The target is RQC P-site tRNA stabilizing factor from Eubacteriales, possibly just one domain of it: MRLDRWLKVSRLIRRRPIATNMCWGGRVKLNDVPAKPSAQVKVGDVIEVNYGRRLLRVQVEMVQESMPPQLAPMMYKVLYEHREPEPLEFYD

The starting binder is a nanobody of 115 residues: QVQLVESGGGLVQAGGSLRLSCAASGFTVSSYNMYWYRQAPGKEREWVAAILVQIKSTEYADSVKGRFTISRDNAKNTVYLQMNSLKPEDTAVYYCYVAVDGEYWGQGTQVTVSA

In silico complex, binder last:
């Protein structure tokens, strides 16, 4: 299965075109290497997604063409997650 | 060539049981995730149960946990939904679903639960 499709089916990136663009932008690594959207995903692979203020590292548990939204989190195991704190708001 | 044929629906009183069958052809049920969905009149189709083959798990929507059981018989290439302790809110058309080289739905089987 293509990496960009897997990212969409797993709901890690909600829309396929965004997944494709993030791969080309170097924001997605497959087994610690920046990966093309066409890279093939298999069970056991490690995928790292850089959303900007959030970094998520997962291990692939499932590779399937369709998944109910409620079950999408079962497609992976979270290995690591980092979120930068929201900046404090400043008021005039 | 992929086909799903549901059967076993009917009218049952609240508290009763039914077993739905989904006879599959054109693929092997043990190799793909298999799903039950349902659609009540005027509502969106909702996921009910799944067999997830790669992690060897059965999963259920919260509204049916403990009452419904999904299973399969590989020799018959058939998936089942055992529905116990049925409630009027379980009234719906029940569909079997699989994604192989595309999305495939059965024609559905009506389940009606009377008070």

The site combines a target loop, running from Met62 to Pro68, with a helix carrying Gln70, Leu71 and Met74. It offers both hydrophobic side chains and backbone groups open to hydrogen bonding. The nanobody meets it with its three binding loops, CDR1 to CDR3, and with framework residue Trp47. Numbering is sequential along each chain and follows no antibody scheme.

All structures and outcomes here are computed rather than measured, so real binding may differ. Each round makes one or more changes to the best binder so far, called the parent.

Q: True or false: changing Gln54 to Arg would boost the binder's affinity for the target.

A: False; predicted affinity goes down. In the parent, Gln54 of CDR2 lies against target Met62 and Val63 and hydrogen-bonds to the Val63 backbone. Arginine is longer and charged, and may not reproduce that fit. The variant cannot be placed reliably on the target, so its contacts are unknown, and the starting design remains the parent.

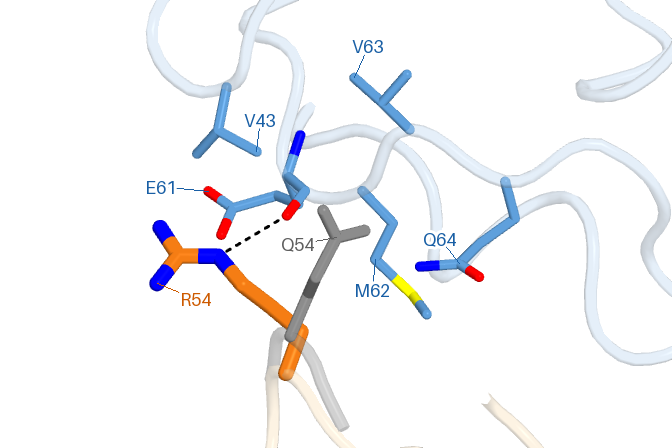
Gln54 to Arg, with the old side chain in gray, the new one in orange, and target residues including Glu61, Met62 and Val63 in blue. These views use one predicted model apiece and draw its polar contacts as dashes; the description keeps to bonds found in a majority of the models.

Q: Will the target be bound less tightly after Ser31 to Lys, Tyr35 to Ala and Ala99 to Asn?

A: Yes, less tightly, by prediction, and the set is dropped. In CDR1, Ser31 has no lasting contact, while Tyr35 hydrogen-bonds to the backbone of target Ser66 and rests on Pro68. Ala99 of CDR3 only grazes target Glu65 and Ser66. Losing the tyrosine is a possible cause, but with three changes and no dependable structure, blame cannot be assigned.

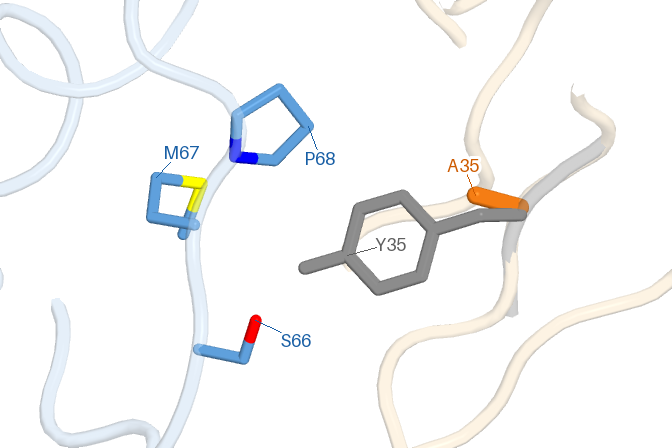
Tyr35 to Ala, overlaid on the parent's pose, near target Ser66, Met67 and Pro68.

Q: What happens to binding with Gln54 to Arg, Ser57 to Arg and Ala99 to Asn?

A: It is predicted to go down, so the parent stays. Ser57 of CDR2 has no regular partner and Ala99 very little contact, but Gln54 again gives up its bond to target Val63. Where the new side chains would sit is unresolved.

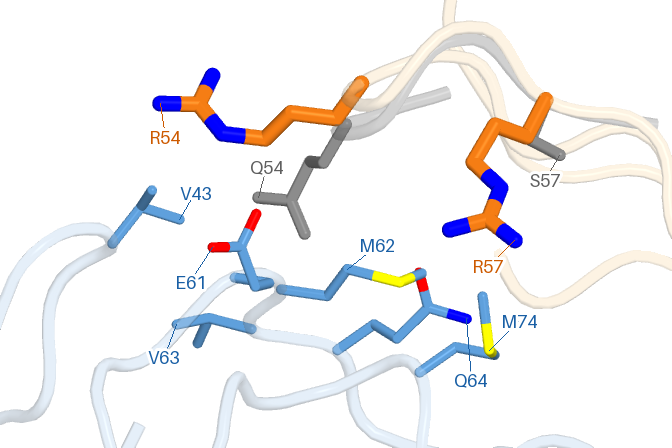
Gln54 to Arg and Ser57 to Arg, with target Glu61, Met62, Val63 and Met74.

Q: Does Leu52 to Tyr bring about stronger binding than the parent's?

A: No, modelled binding weakens. Leu52 of CDR2 nestles among target Met62, Leu71 and Met74, a hydrophobic patch well suited to leucine. The variant finds no convincing position; perhaps a rigid ring with a polar tip is hard to accommodate there.

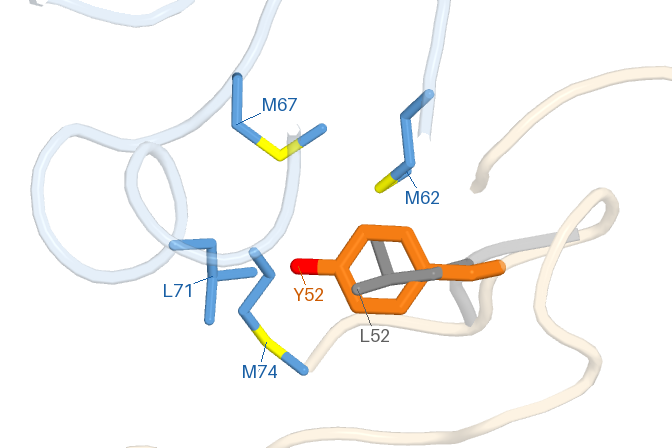
Leu52 to Tyr, overlaid on the parent's pose, among target Met62, Leu71 and Met74.

Q: Would the Tyr35 to Asn variant outcompete the parent for the target?

A: No, it is expected to lose. Asparagine can form hydrogen bonds, but it is probably too short to reach the backbone of target Ser66, and it has no ring to lay against Pro68. This is inferred from the parent, since the variant's placement is uncertain.

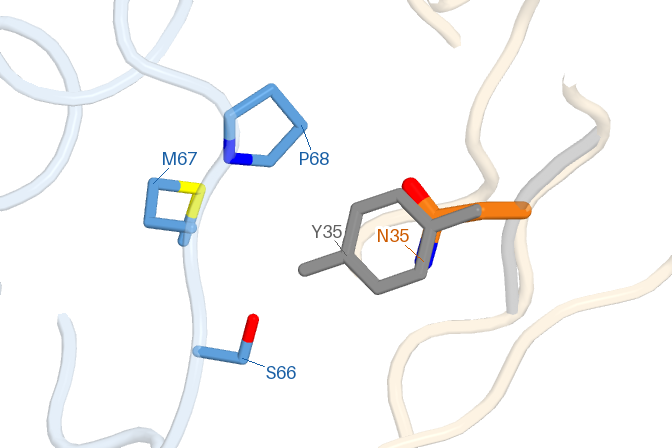
Tyr35 to Asn, overlaid on the parent's pose, beside target Ser66 and Pro68.

Q: I'm worried Tyr97 to Gly might wreck binding. Should I be?

A: Yes, binding is predicted to worsen. Tyr97 of CDR3 both touches target Ser66 and hydrogen-bonds to it. Glycine removes the whole side chain and may also loosen the binder's backbone. No clear binding arrangement emerges.

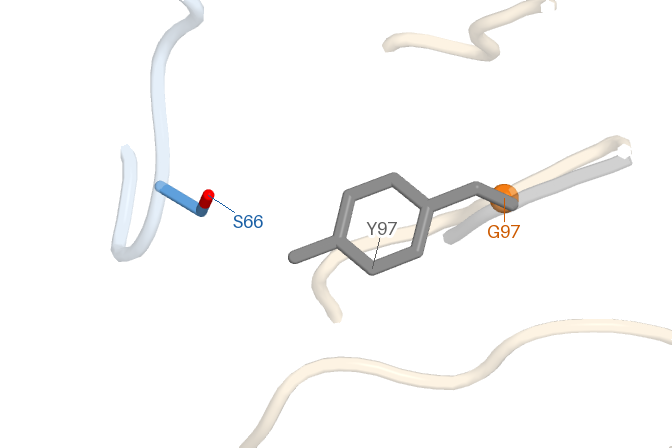
Tyr97 to Gly, next to target Ser66.

Q: True or false: Asn33 to His would raise affinity.

A: False; computed affinity falls. Asn33 of CDR1 sits against target Gln64. A histidine ring may fit that spot less well than the small amide, though the modelled complex is too uncertain to show it.

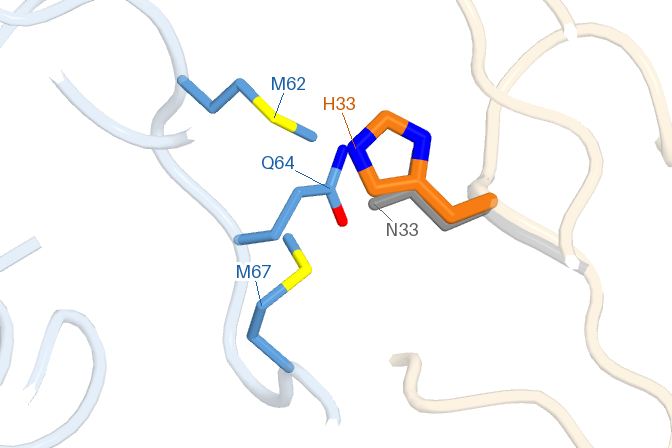
Asn33 to His, overlaid on the parent's pose, with target Met62, Gln64 and Met67.

Q: Will the target be held less tightly after Asn33 to Gln?

A: Yes, the predicted hold is looser. Glutamine keeps the amide and adds just one carbon, so an amide alone is apparently not enough to preserve the fit against target Gln64. There are no trustworthy new contacts to say more.

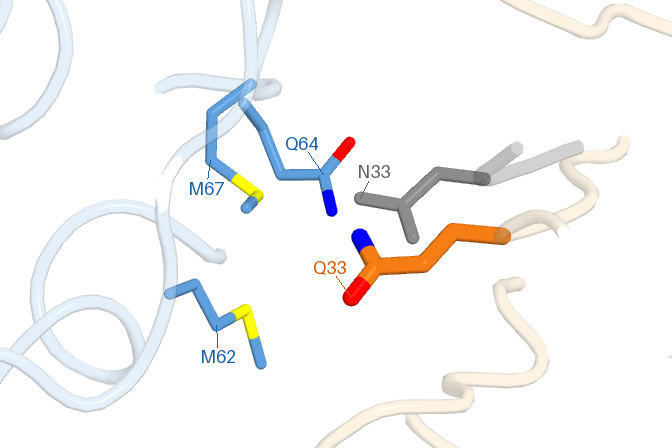
Asn33 to Gln, near target Met62, Gln64 and Met67.

Q: What happens to binding in the Gln54 to Met variant?

A: It likely drops, according to the prediction. Methionine might still lie against target Met62, but it cannot replace the amide's hydrogen bond to the Val63 backbone. That loss is a possible reason, although the variant's position is unsettled.

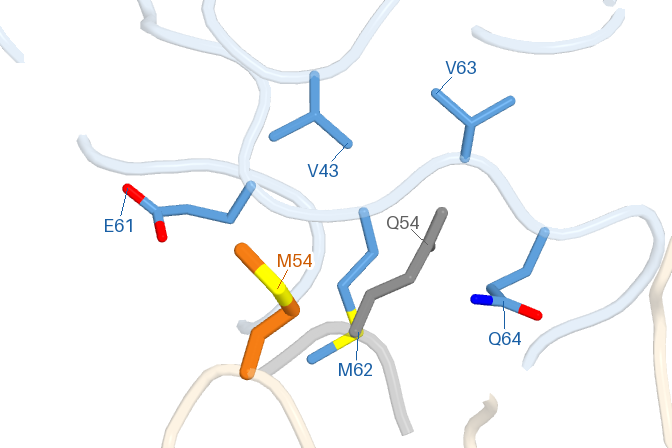
Gln54 to Met, beside target Glu61, Met62 and Val63.

Q: Do Leu52 to Trp, Ile55 to Arg and Ala99 to Arg together strengthen binding?

A: No, predicted binding weakens. Leu52 and its CDR2 neighbor Ile55 both cover target Met62 and Met74. A bulky ring and a charge could disturb that hydrophobic contact, but the complex is poorly defined and the change at 99 may also contribute.

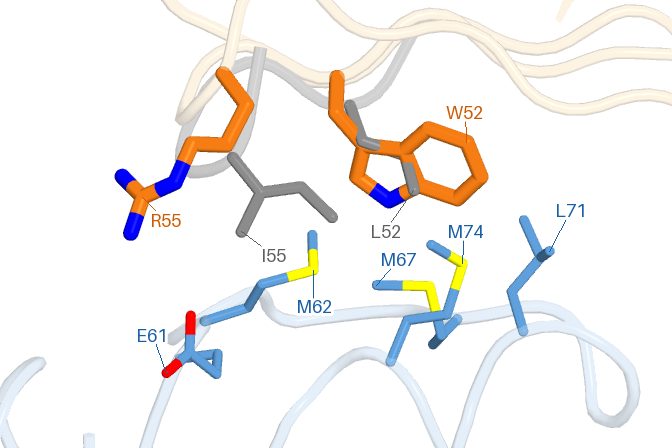
Leu52 to Trp and Ile55 to Arg, overlaid on the parent's pose, with target Met62, Leu71 and Met74.

Q: Would a variant with Asn33 to Leu, Tyr35 to Asn and Ala99 to Tyr outcompete the parent?

A: No, the prediction has it losing. It replaces side chains that meet target Gln64, Ser66 and Pro68, and no reliable new fit appears. Tyr35 to Asn is already unfavorable alone, so this round says little about the other two changes.

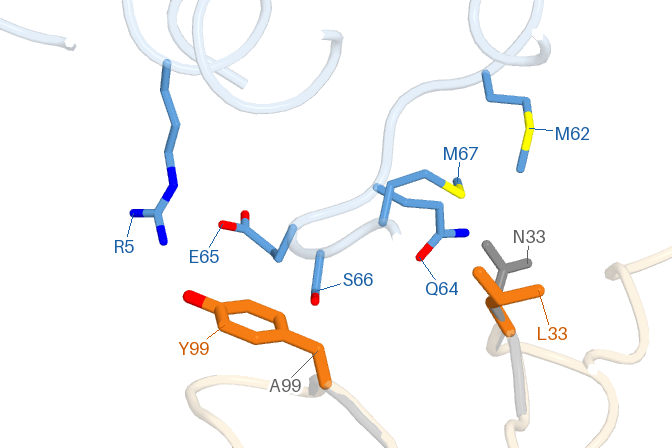
Asn33 to Leu and Ala99 to Tyr, overlaid on the parent's pose, near target Gln64, Glu65 and Ser66.

Q: Should I worry that Leu52 to Ile might harm binding?

A: Yes, binding is expected to suffer. Isoleucine is as large and hydrophobic as leucine but branches closer to the backbone. Together with the tyrosine result, this suggests that shape matters against target Met62, Leu71 and Met74, though no firm structure confirms it.

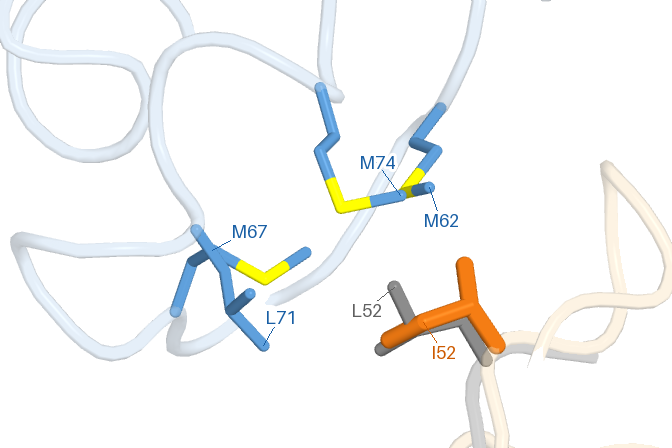
Leu52 to Ile, among target Met62, Leu71 and Met74.

Q: True or false: Ile55 to Leu would boost affinity.

A: False; modelled affinity declines. The branching of Ile55 may suit its contact with target Met62 and Met74. The leucine cannot be located with confidence, so the contacts leave this result unexplained.

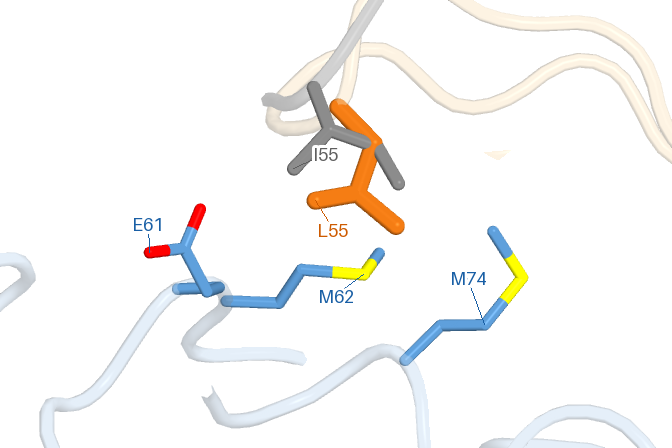
Ile55 to Leu, overlaid on the parent's pose, with target Glu61, Met62 and Met74.

Q: Will the target be bound less tightly after Tyr35 to Lys, Gln54 to Leu and Val100 to Tyr?

A: Yes, weaker binding is predicted. The parent's hydrogen bonds to the target backbone at Ser66 and Val63 both depend on side chains replaced here, while Val100 of CDR3 merely brushes target Glu65. No settled complex results, and the three effects cannot be separated.

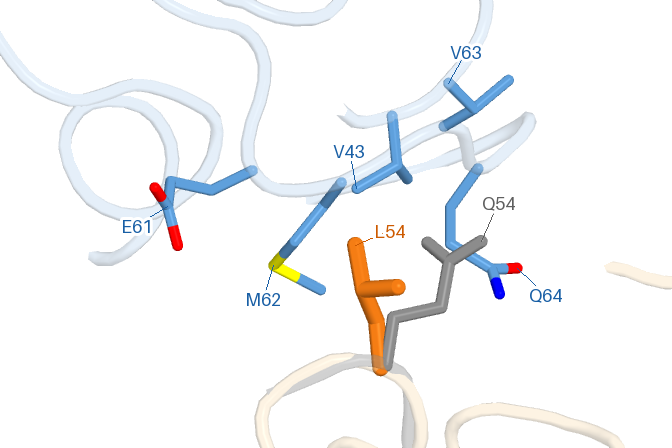
Gln54 to Leu, overlaid on the parent's pose, near target Met62 and Val63.

Q: What happens to binding with Ala99 to His?

A: It is computed to go down, leaving the starting design still the parent. Ala99 hardly meets target Glu65 and Ser66, and histidine shows no dependable contact of its own, so the contacts offer no explanation.

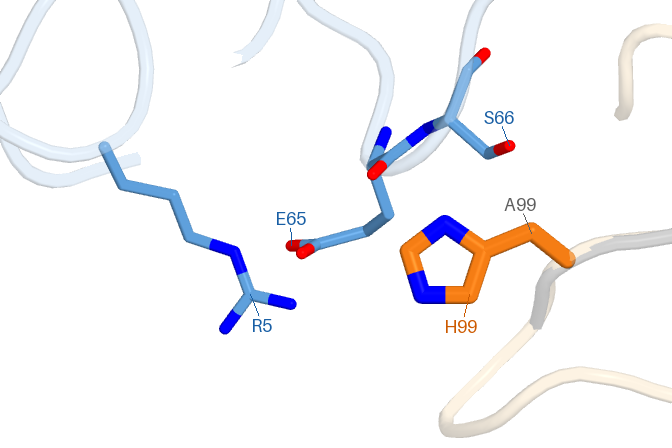
Ala99 to His, overlaid on the parent's pose, with target Arg5, Glu65 and Ser66.

Q: Do Asn33 to Ile, Tyr35 to Ala and Gln54 to Arg bring about stronger binding than the parent's?

A: Yes, stronger binding is predicted, and this variant becomes the parent. The nanobody shifts on the target. Where Asn33 met target Gln64, Ile33 lies against three target methionines, Met62, Met67 and Met74. Ala35 gives up the tyrosine's contacts and touches target Leu71. Arg54 leaves target Met62 and Val63 for Glu61, forming a salt bridge with its side chain and a hydrogen bond to its backbone.

Other contacts move too. Binder Ala50 gains target Met74, and binder Tyr97 gains target Pro68 and Leu71. Binder Trp47 loses target Pro68, and binder Leu52 loses target Leu71 and Met74.

Arg54 is unfavorable alone, and Ala35 appears in an earlier losing set, so the benefit seems to depend on the combination. Plausibly, removing the tyrosine makes room for a pose in which isoleucine reaches the methionines and arginine reaches the glutamate.

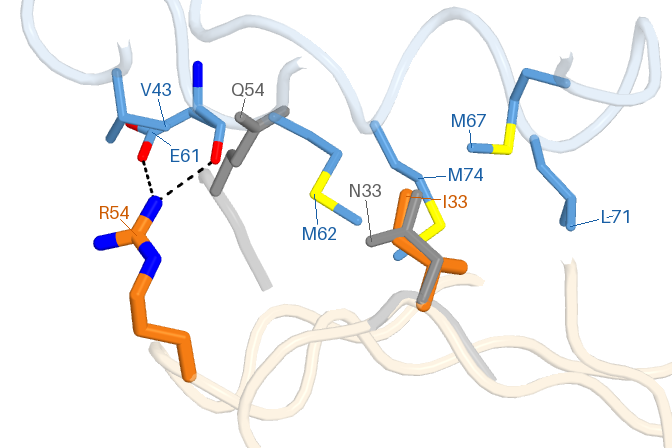
Gln54 to Arg and Asn33 to Ile, with the earlier binder laid onto the variant's pose, near target Glu61, Met62, Met67 and Met74.

Q: Would the Ser57 to Arg variant outcompete this parent?

A: Yes, it is predicted to, and the change is carried forward. Ser57 only skims target Met74. Arg57 lies against that methionine and hydrogen-bonds to the backbone of target Pro73 and Tyr76. Its long stem probably supplies the packing while its tip reaches carbonyl oxygens too distant for serine.

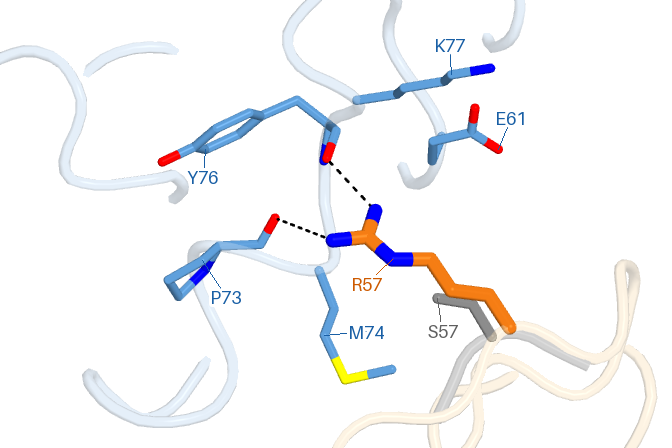
Ser57 to Arg, with target Pro73, Met74 and Tyr76.

Q: I'm worried Arg57 to Ser, Ala99 to Asp and Glu103 to Asp might wreck binding. Should I be?

A: Yes, binding is predicted to be far worse, and the parent stays. Reverting Arg57 removes the side chain that bonds to target Pro73 and Tyr76. In the parent's CDR3, Ala99 hydrogen-bonds through its backbone to target Gln64, and Glu103 just grazes target Pro68. The previous round suggests that losing arginine accounts for part of the drop, but without a credible structure the aspartates' share is unknown.

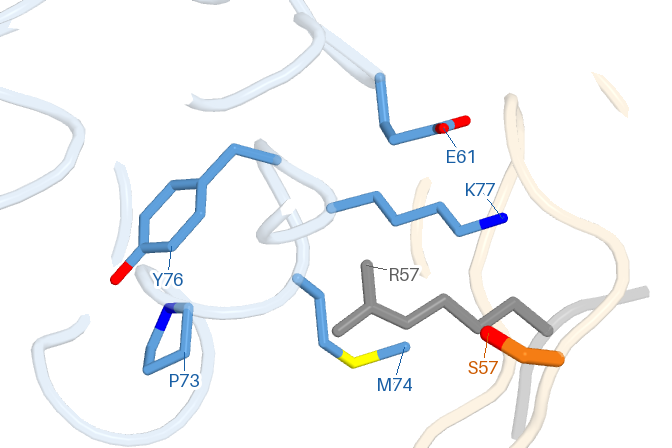
Arg57 to Ser, overlaid on the parent's pose, with target Pro73, Met74 and Tyr76.

Q: True or false: Ala99 to Asn would increase affinity.

A: True; predicted affinity goes up, and the change is kept. Asn99 retains the backbone hydrogen bond to target Gln64 and adds bonds to both the backbone and side chain of target Ser66. A short amide, able to donate and accept hydrogen bonds, seems well matched to this polar stretch of loop.

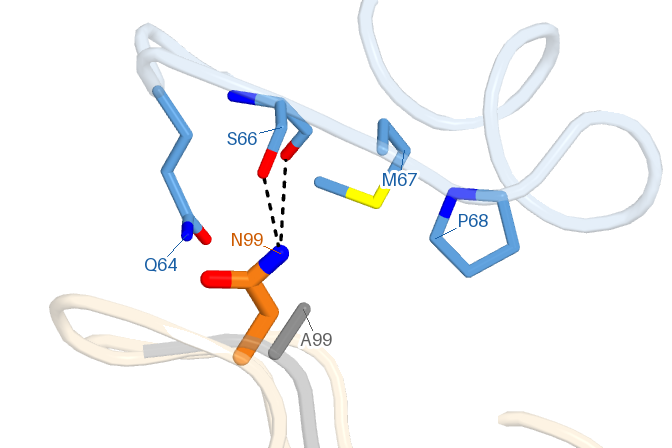
Ala99 to Asn, beside target Gln64 and Ser66.

The best design overall carries Ile33, Ala35, Arg54, Arg57 and Asn99: QVQLVESGGGLVQAGGSLRLSCAASGFTVSSYIMAWYRQAPGKEREWVAAILVRIKRTEYADSVKGRFTISRDNAKNTVYLQMNSLKPEDTAVYYCYVNVDGEYWGQGTQVTVSA

It is predicted to bind far better than the starting design, although its modelled interface is only moderately certain.

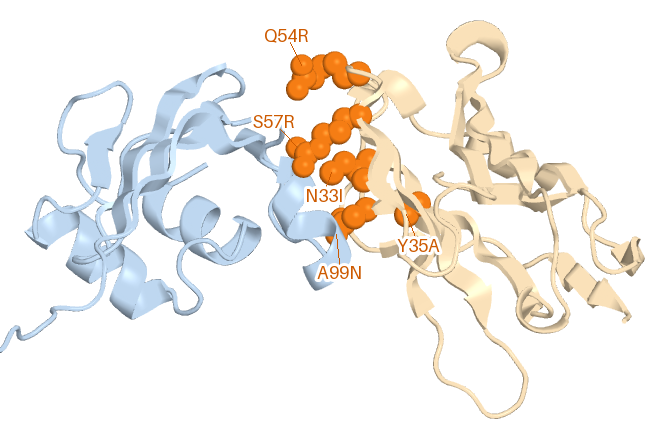
The whole final complex, with the target in pale blue, the binder in pale orange and the side chains that differ from the start as orange spheres.

Q: What does this target want from a binder?

A: The predictions favor a hydrophobic center bordered by polar contacts. At the center, binder Ile33 covers target Met62, Met67, Leu71 and Met74. The binder's small Ala35 and Ala50 sit against target Leu71 and Met74 respectively, and its aromatic Tyr32, Trp47 and Tyr97 between them cover target Gln64, Pro68, Gln70 and Leu71. Around this, the predictions favor arginine at binder position 54 for target Glu61, arginine at 57 for the target backbone at Pro73 and Tyr76, and a short amide at 99 for target Ser66.

These preferences depend on context. Arg54, Arg57 and Asn99 together lower predicted binding in the starting design, yet with Ile33 and Ala35 added they make the best one, so the five are best kept as a set. In the starting pose, every replacement tried at binder Leu52, Ile55 or Tyr97 fares worse, even a swap between leucine and isoleucine, and none is retested after the shift. The predictions therefore argue against disturbing those side chains, giving up Arg57, or adding the polar border without the changes at the center.